# Nanobody variants against a Flavobacteriales DUF493 protein

The target is a DUF493 domain-containing protein from Flavobacteriales bacterium.

Target sequence: MDKYKGLKEKLSKQEFPCKYMFKFIITQAKLVELNPYFKDAQIKTKPSSKGTYISFTAVVIAVSADEIIERYKSLSHIEGLISL

Starting nanobody, numbered sequentially along the chain: QVQLQESGGGLVQAGGSLRLSCAAAGRTDRFKAMGWFRQAPGKEREFVGTMSLLFGLTYYADSVKGRFIISRDNAKNTVYLQMNSLKPEDTAVYYCAAFALIDDDGEIKIYWGQGTQVTVSS

Predicted structure:
């Protein structure tokens, strides 16, 4: 619960529905774990200059703050995920 | 110009605690996340945990969940790693990392500290 306080505060100021941008950094090996959570999203990936990490951007249409929070919660098990 | 300076490493008995600090200096306005990695002798550098600077979201390696806590001081561009219930397996050089977006296309720059030694004796 405390883990999501900052996110909840930011989202309390947002009107819905809205376009919401998820931004992560992750390794290529872990990308397969992330893709299923964003099947219907507009996805953009860009490798780092050294290729070790991938910038992952997913744009979704979110209807509520709870939808966004639940998406982050569903990803909490992914080791090495870096949320931006 | 970016500099990351770790501190707080040292020798500690198993079961003990240490708190690492990482102070960021220079052009830090592009930082989006900060965190910790570690490298034991003869092993690859491994993820320990990170924190989103905008949202405060944290992620941890399974081997440290429940024992290590990342926090930050918003006023000082400093991130901390509180390490509790330390085990000999936690012995490593600990590196601070900062993750920045350097252009509008999502290009990533990763900054690393010089490392601080943590040694956990049995």
């Amino acid at each position: 619960m405390d883990k999501y306080k900052g996110l909840k505060e930011k989202l309390s100021k947002q009107e819905f529905p809205c376009k919401y941008m998820f931004k992560f950094i992750i390794t290529q090996a872990k990308l397969v774990e992330l893709n299923p959570y964003f099947k219907d999203a507009q996805i953009k990936t860009k490798p780092s200059s050294k290729g070790t990490y991938i910038s992952f951007t997913a744009v979704v249409i979110a209807v509520s703050a709870d939808e966004i929070i639940e998406r982050y919660k569903s990803l909490s098990h992914i080791e090495g995920l870096i949320s931006l | 110009q970016v500099q990351l300076q770790e501190s707080g490493g040292g020798l500690v008995q198993a079961g003990g605690s240490l708190r690492l600090s990482c102070a960021a200096a220079g052009r830090t306005d592009r930082f989006k996340a900060m965190g910790w990695f570690r490298q034991a002798p003869g092993k690859e550098r491994e993820f320990v945990g990170t924190m989103s600077l905008l949202f405060g979201l944290t992620y941890y390696a399974d081997s440290v969940k429940g024992r290590f806590i990342i926090s930050r001081d918003n006023a000082k561009n400093t991130v901390y790693l509180q390490m509790n219930s330390l085990k000999p397996e936690d012995t490593a050089v600990y590196y601070c990392a900062a993750f920045a977006l350097i252009d509008d296309d999502g290009e990533i720059k990763i900054y690393w500290g010089q490392g601080t030694q943590v040694t956990v004796s049995s």

All structures and binding effects here are computed predictions, not measurements.

1. With K32->S and I110->V, the binder's predicted hold on the target loosens. Both shorter side chains keep their partners: position 32 in CDR1 lies against target L84, and position 110 in CDR3 against target Y53. Binder F99 also reaches Y53, so the contacts do not explain the loss. The starting design remains the current lead.

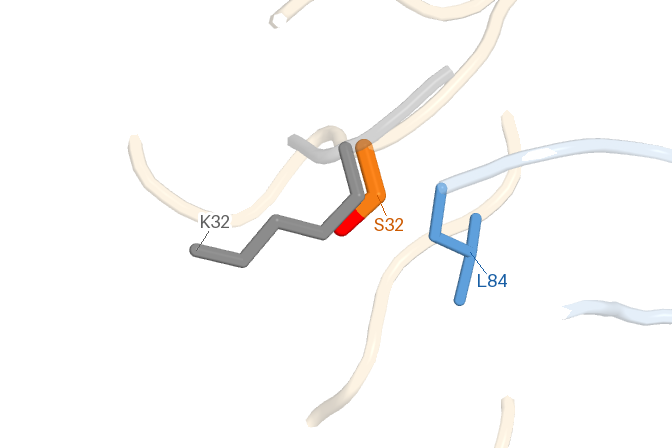
K32->S beside target L84, with the old side chain gray, the new one orange and the target blue. Throughout, dashed lines are the polar contacts of just the one model drawn; the text follows the consensus of the predictions, so the two can differ.

2. When you put I110->Y into the binder, predicted affinity falls sharply. The isoleucine rests against target Y53, whereas the variant cannot be placed reliably on the target. A large aromatic ring may not fit there, and the mutation is dropped.

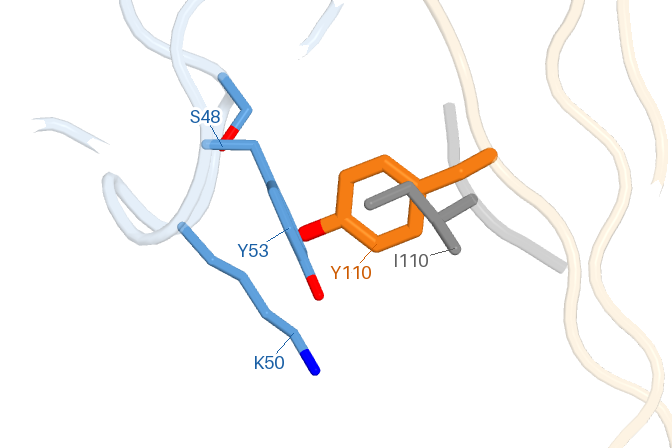
I110->Y with target S48, K50 and Y53.

3. The thing to know about F99->D with D103->N is that the pair greatly weakens the modelled interaction. In the current lead's CDR3, F99 covers target I25 and I82, and D103 forms a salt bridge with target K46. The variant has no dependable pose. A charge facing hydrophobic residues and a lost ion pair could each be costly.

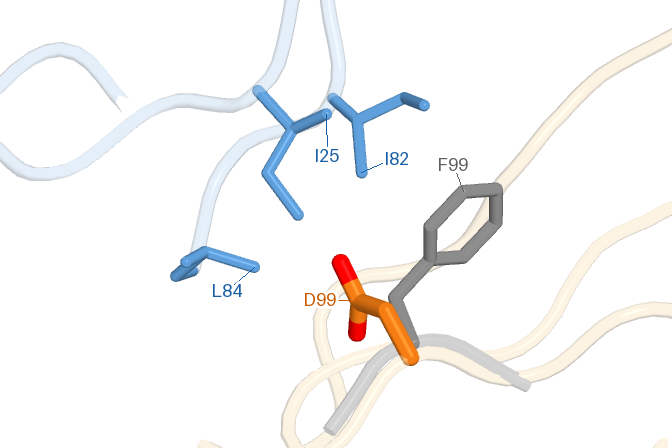
F99->D overlaid on the earlier pose, with target I25, I82 and L84.

4. After F99->Y and L101->F, the binder is expected to bind far more loosely. Binder F99 normally meets target I25 and I82, while L101 meets K23 and L84. The added hydroxyl and bulkier ring may disturb this largely nonpolar fit, but the variant's placement is too uncertain to tell.

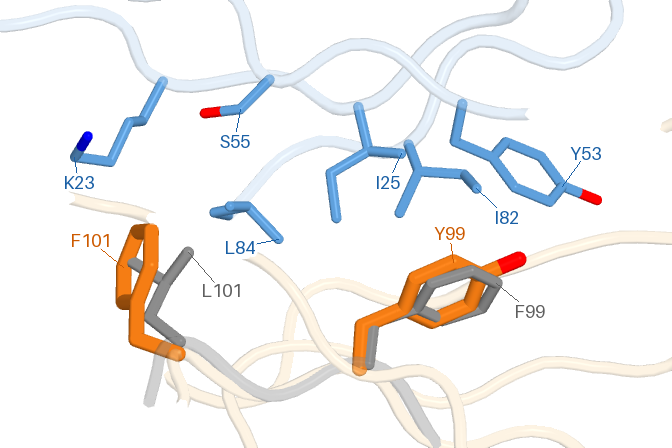
F99->Y and L101->F overlaid on the earlier pose, with target K23, I25, I82 and L84.

5. With K32->F and Y59->R, the computed hold loosens greatly, and no clear binding arrangement emerges. In the current lead, K32 touches target L84, and Y59 in CDR2 lies on target L81 and S83. Flexible, charged arginine may be a poor substitute for that ring, though neither mutation is tested alone.

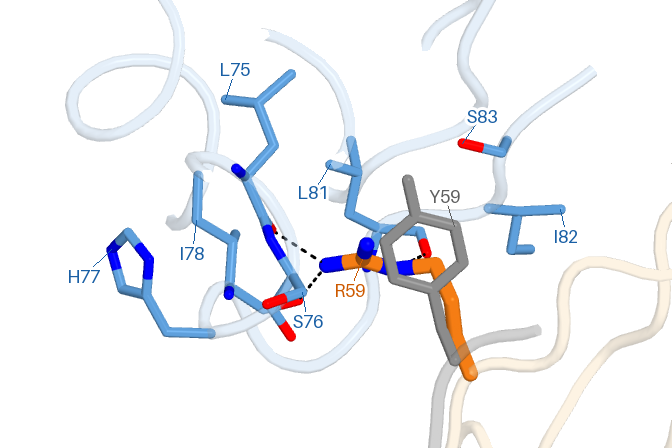
Y59->R with target L75, S76, L81 and S83.

6. When you put T58->S and F99->L into the binder, predicted affinity drops steeply and the pose becomes uncertain. T58 in CDR2 hydrogen-bonds to target K3 through its backbone, which serine could also do. Suspicion therefore leans toward leucine covering target I25 and I82 less well than phenylalanine.

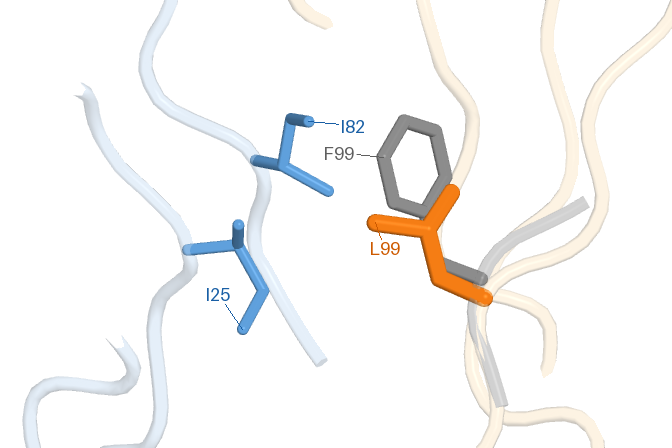
F99->L with target I25 and I82.

7. The thing to know about A33->W with F55->L is that the predicted interaction is much weaker. A33 in CDR1 only grazes target I82, S83 and L84, while F55 in CDR2 sits against target L7 and K10. Tryptophan may overfill the space around the alanine, but there is no trustworthy pose to confirm it.

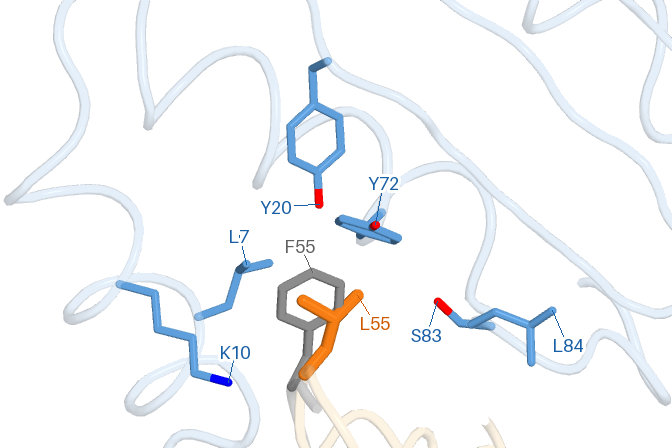
F55->L with target L7, K10, Y20 and Y72.

8. After S52->E and T58->G in CDR2, the binder is expected to bind more loosely. Glutamate keeps the serine's contact with target S83 and adds L84, and glycine retains the backbone hydrogen bond to target K3. The contacts alone do not explain the decline; a partly buried charge or a more flexible backbone might.

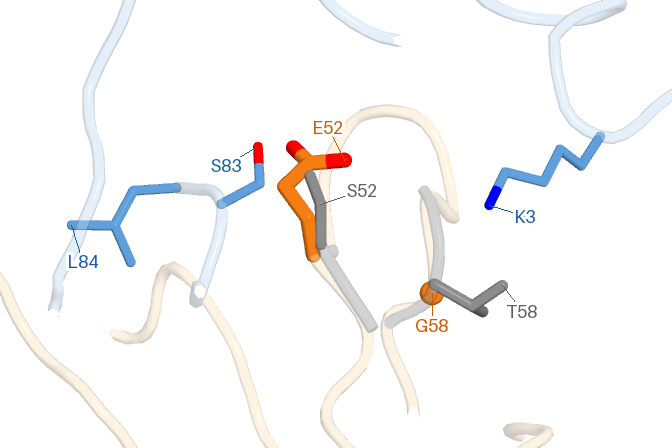
S52->E and T58->G with target K3, S83 and L84.

9. With T50->N and L57->Y, the modelled hold loosens markedly, leaving the variant's position unresolved. In the current lead's CDR2, T50 touches target I82, and L57 nestles among target Y4, Y72 and S83. Asparagine lacks threonine's methyl group and tyrosine needs more room than leucine, so either could spoil the fit.

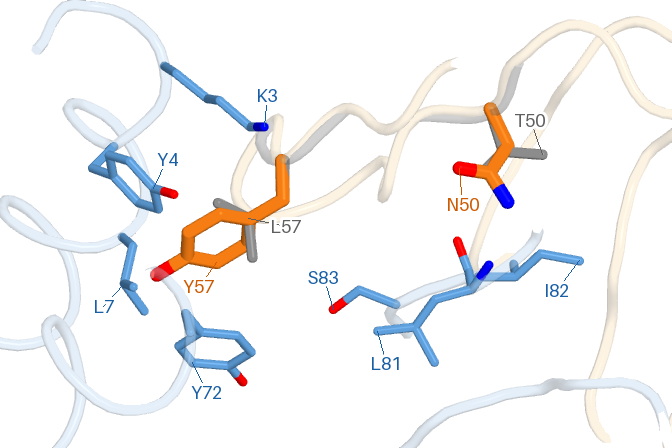
T50->N and L57->Y overlaid on the earlier pose, with target Y4, Y72, I82 and S83.

10. When you put T58->N and I108->Q into the binder, computed affinity falls a long way, with no reliable pose. Binder T58 offers its backbone to target K3, whereas I108 in CDR3 presses against target I25, S48 and S55. A polar amide plausibly suits I25 poorly, although the mutation at 58 may contribute.

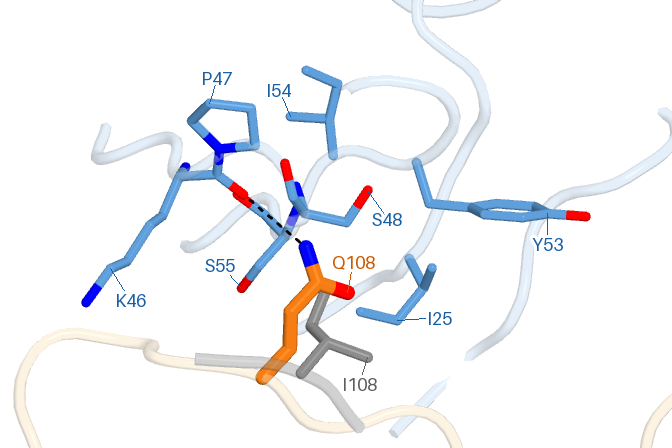
I108->Q with target I25, S48, Y53 and S55.

11. The thing to know about L57->I is that it strengthens the predicted interaction. Isoleucine meets the same target residues, Y4, Y72 and S83, and the gains appear nearby. Binder Y59 now hydrogen-bonds to the backbone of target Y72 and touches L75, and framework K65 bonds to the backbone of target S76. Binder L101 loses contact with target K23. Moving the side chain's branch closer to the backbone may let this face settle more snugly. The variant replaces the starting design as the current lead.

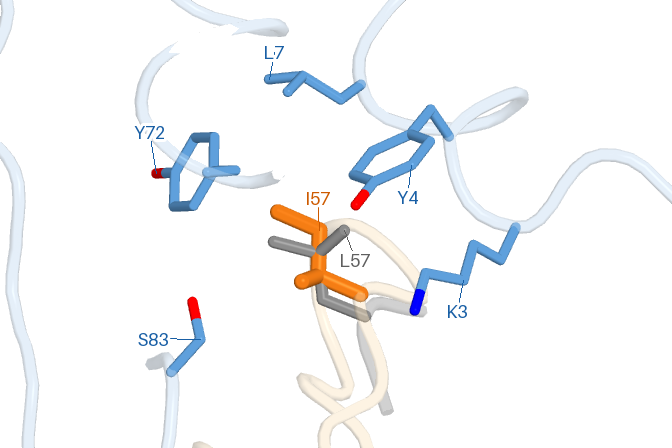
L57->I with target Y4, Y72 and S83.

12. After G106->Q and I108->V in CDR3, the binder is expected to bind much more loosely. The glycine only brushes target K46 and S55, while glutamine hydrogen-bonds to K44. Valine keeps target I25 but loses S55. Elsewhere, binder L101 regains target K23, but I57 loses target S83, Y59 its bond to target Y72, and E107 its salt bridge with target K46. These scattered losses seem to outweigh the gains, and neither mutation is kept.

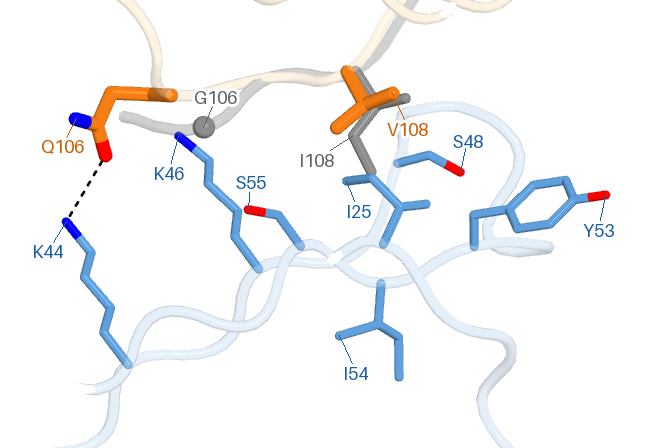
G106->Q and I108->V with target I25, K44, K46 and S55.

13. With S52->N and A100->S, the predicted hold tightens. Where serine 52 simply touches target S83, asparagine lies against S83 and L84 and hydrogen-bonds to S83 and the L84 backbone. Position 100 in CDR3 has no lasting target contact before or after. Binder L54 loses target K10, and E107 loses its salt bridge to target K46. The neutral amide is the likelier source of the gain, though an effect of S100 on loop shape cannot be excluded. Both mutations join the current lead.

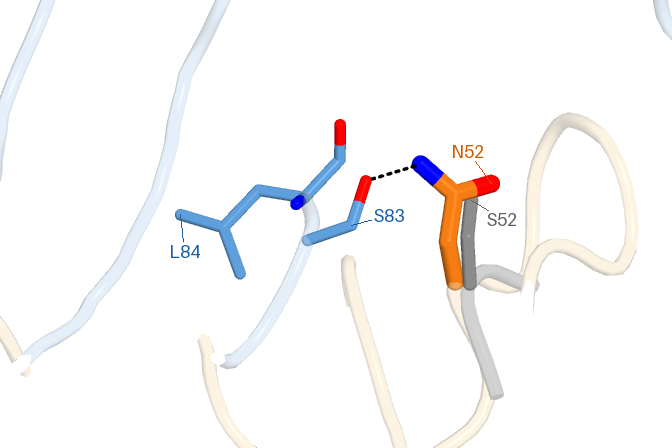
S52->N with target S83 and L84.

14. When you put F55->L and G106->N into the binder, predicted affinity rises. Leucine keeps target L7 and K10 and adds a backbone-to-backbone hydrogen bond with L7, perhaps because a smaller side chain allows a closer approach. Position 106 switches its backbone hydrogen bond from target S55 to K46 and also rests against that lysine. Binder L54 regains target K10, while framework F47 loses target I82. Both mutations are carried forward, their separate effects unknown. Since leucine is tolerated here, A33->W looks the likelier problem in variant 7.

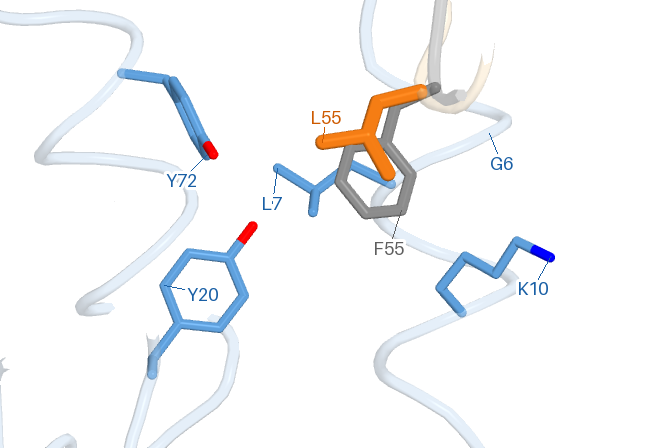
F55->L with target G6, L7 and K10.

15. The thing to know about D105->T is that it leaves the modelled interaction about the same. This CDR3 position trades contact with target K23 for a backbone hydrogen bond to target K46. Binder N106 meanwhile gains a hydrogen bond to K23 and stops resting against K46. The exchanges appear to cancel, and the current lead keeps D105.

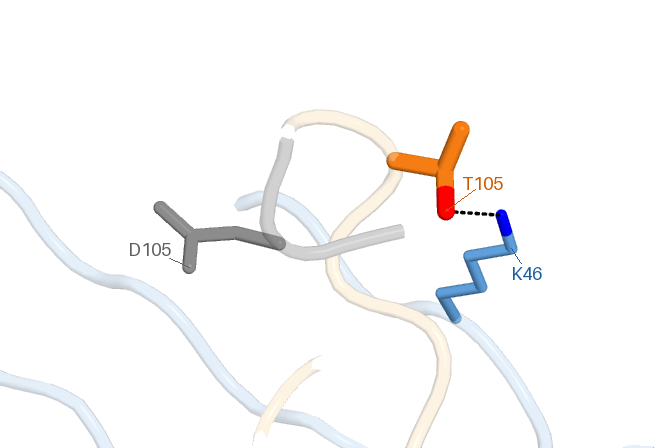
D105->T with target K46, the old binder overlaid on the new pose.

16. After F31->L, the binder is expected to bind much as before. Neither side chain at this CDR1 position engages the target consistently, which fits the neutral result. A new hydrogen bond from binder N106 to target K44 brings no clear benefit, and F31 stays.

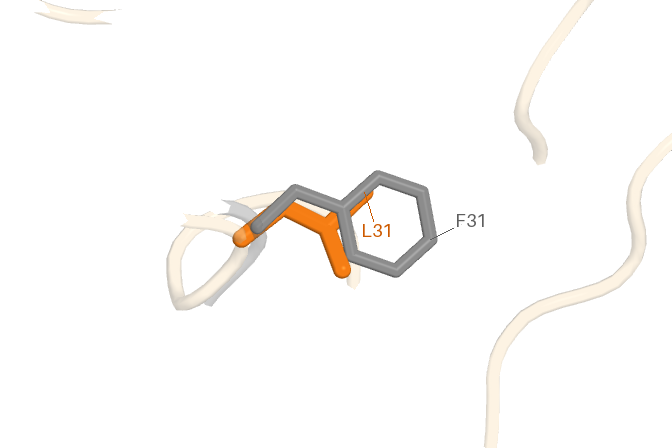
F31->L, with no target residue near enough to draw.

17. With T50->V and I57->V, the predicted hold loosens greatly, and the variant has no convincing placement. In the current lead, T50 meets target I82, and I57 meets target Y4 and Y72. Valine replaces a hydroxyl with a methyl at 50 and removes a carbon at 57, so lost polarity, thinner packing or both may be responsible. Neither mutation is kept.

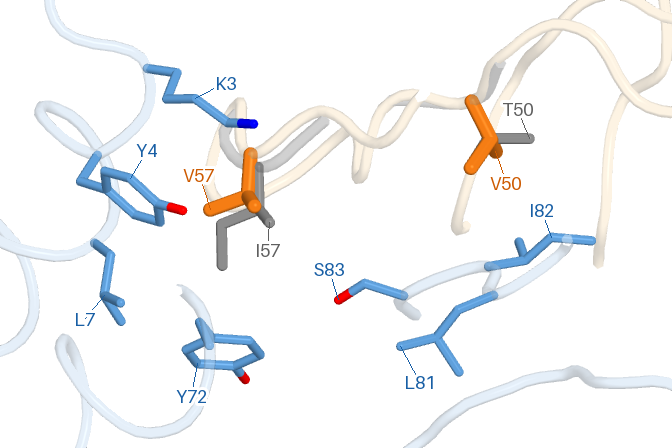
T50->V and I57->V overlaid on the earlier pose, with target Y4, Y72 and I82.

The best design overall is variant 14, carrying S52->N, F55->L, L57->I, A100->S and G106->N. Its interface is modelled with confidence, and it is predicted to bind far better than the starting nanobody.

Final sequence: QVQLQESGGGLVQAGGSLRLSCAAAGRTDRFKAMGWFRQAPGKEREFVGTMNLLLGITYYADSVKGRFIISRDNAKNTVYLQMNSLKPEDTAVYYCAAFSLIDDDNEIKIYWGQGTQVTVSS

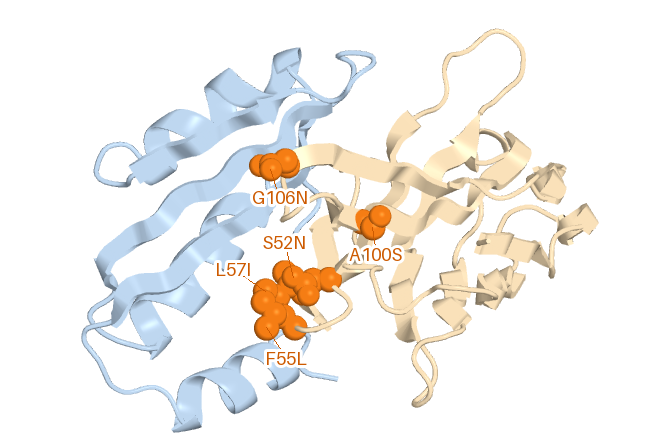
The whole final complex, with the target pale blue, the binder pale orange and side chains that differ from the start as orange spheres.

Against this target, the predictions favor closely fitted nonpolar side chains supported by hydrogen bonds, many involving backbone. In CDR2, that means isoleucine at 57 against target Y4 and Y72, the only gain traced to a single mutation. The favored design also has a neutral amide at 52 for target S83 and L84, leucine at 55 against target L7 and K10, and threonine at 50 on target I82. Tyrosine at 59 lies against target L75 and L81 while bonding to the Y72 backbone.

In CDR3, the predictions favor keeping F99 over target I25 and I82, L101 by target K23 and L84, and isoleucines at 108 and 110 around target I25 and Y53. Asparagine at 106 fits beside target K46, and binder positions 31 and 105 tolerate the substitutions tried.

The predictions argue against tyrosine at 110. Less certainly, because the mutations come in pairs, they also disfavor large rings at 33, 57 and 101, charges at 52, 59 and 99, other replacements of F99 or T50, a polar side chain at 108, and shortening the interface isoleucines to valine.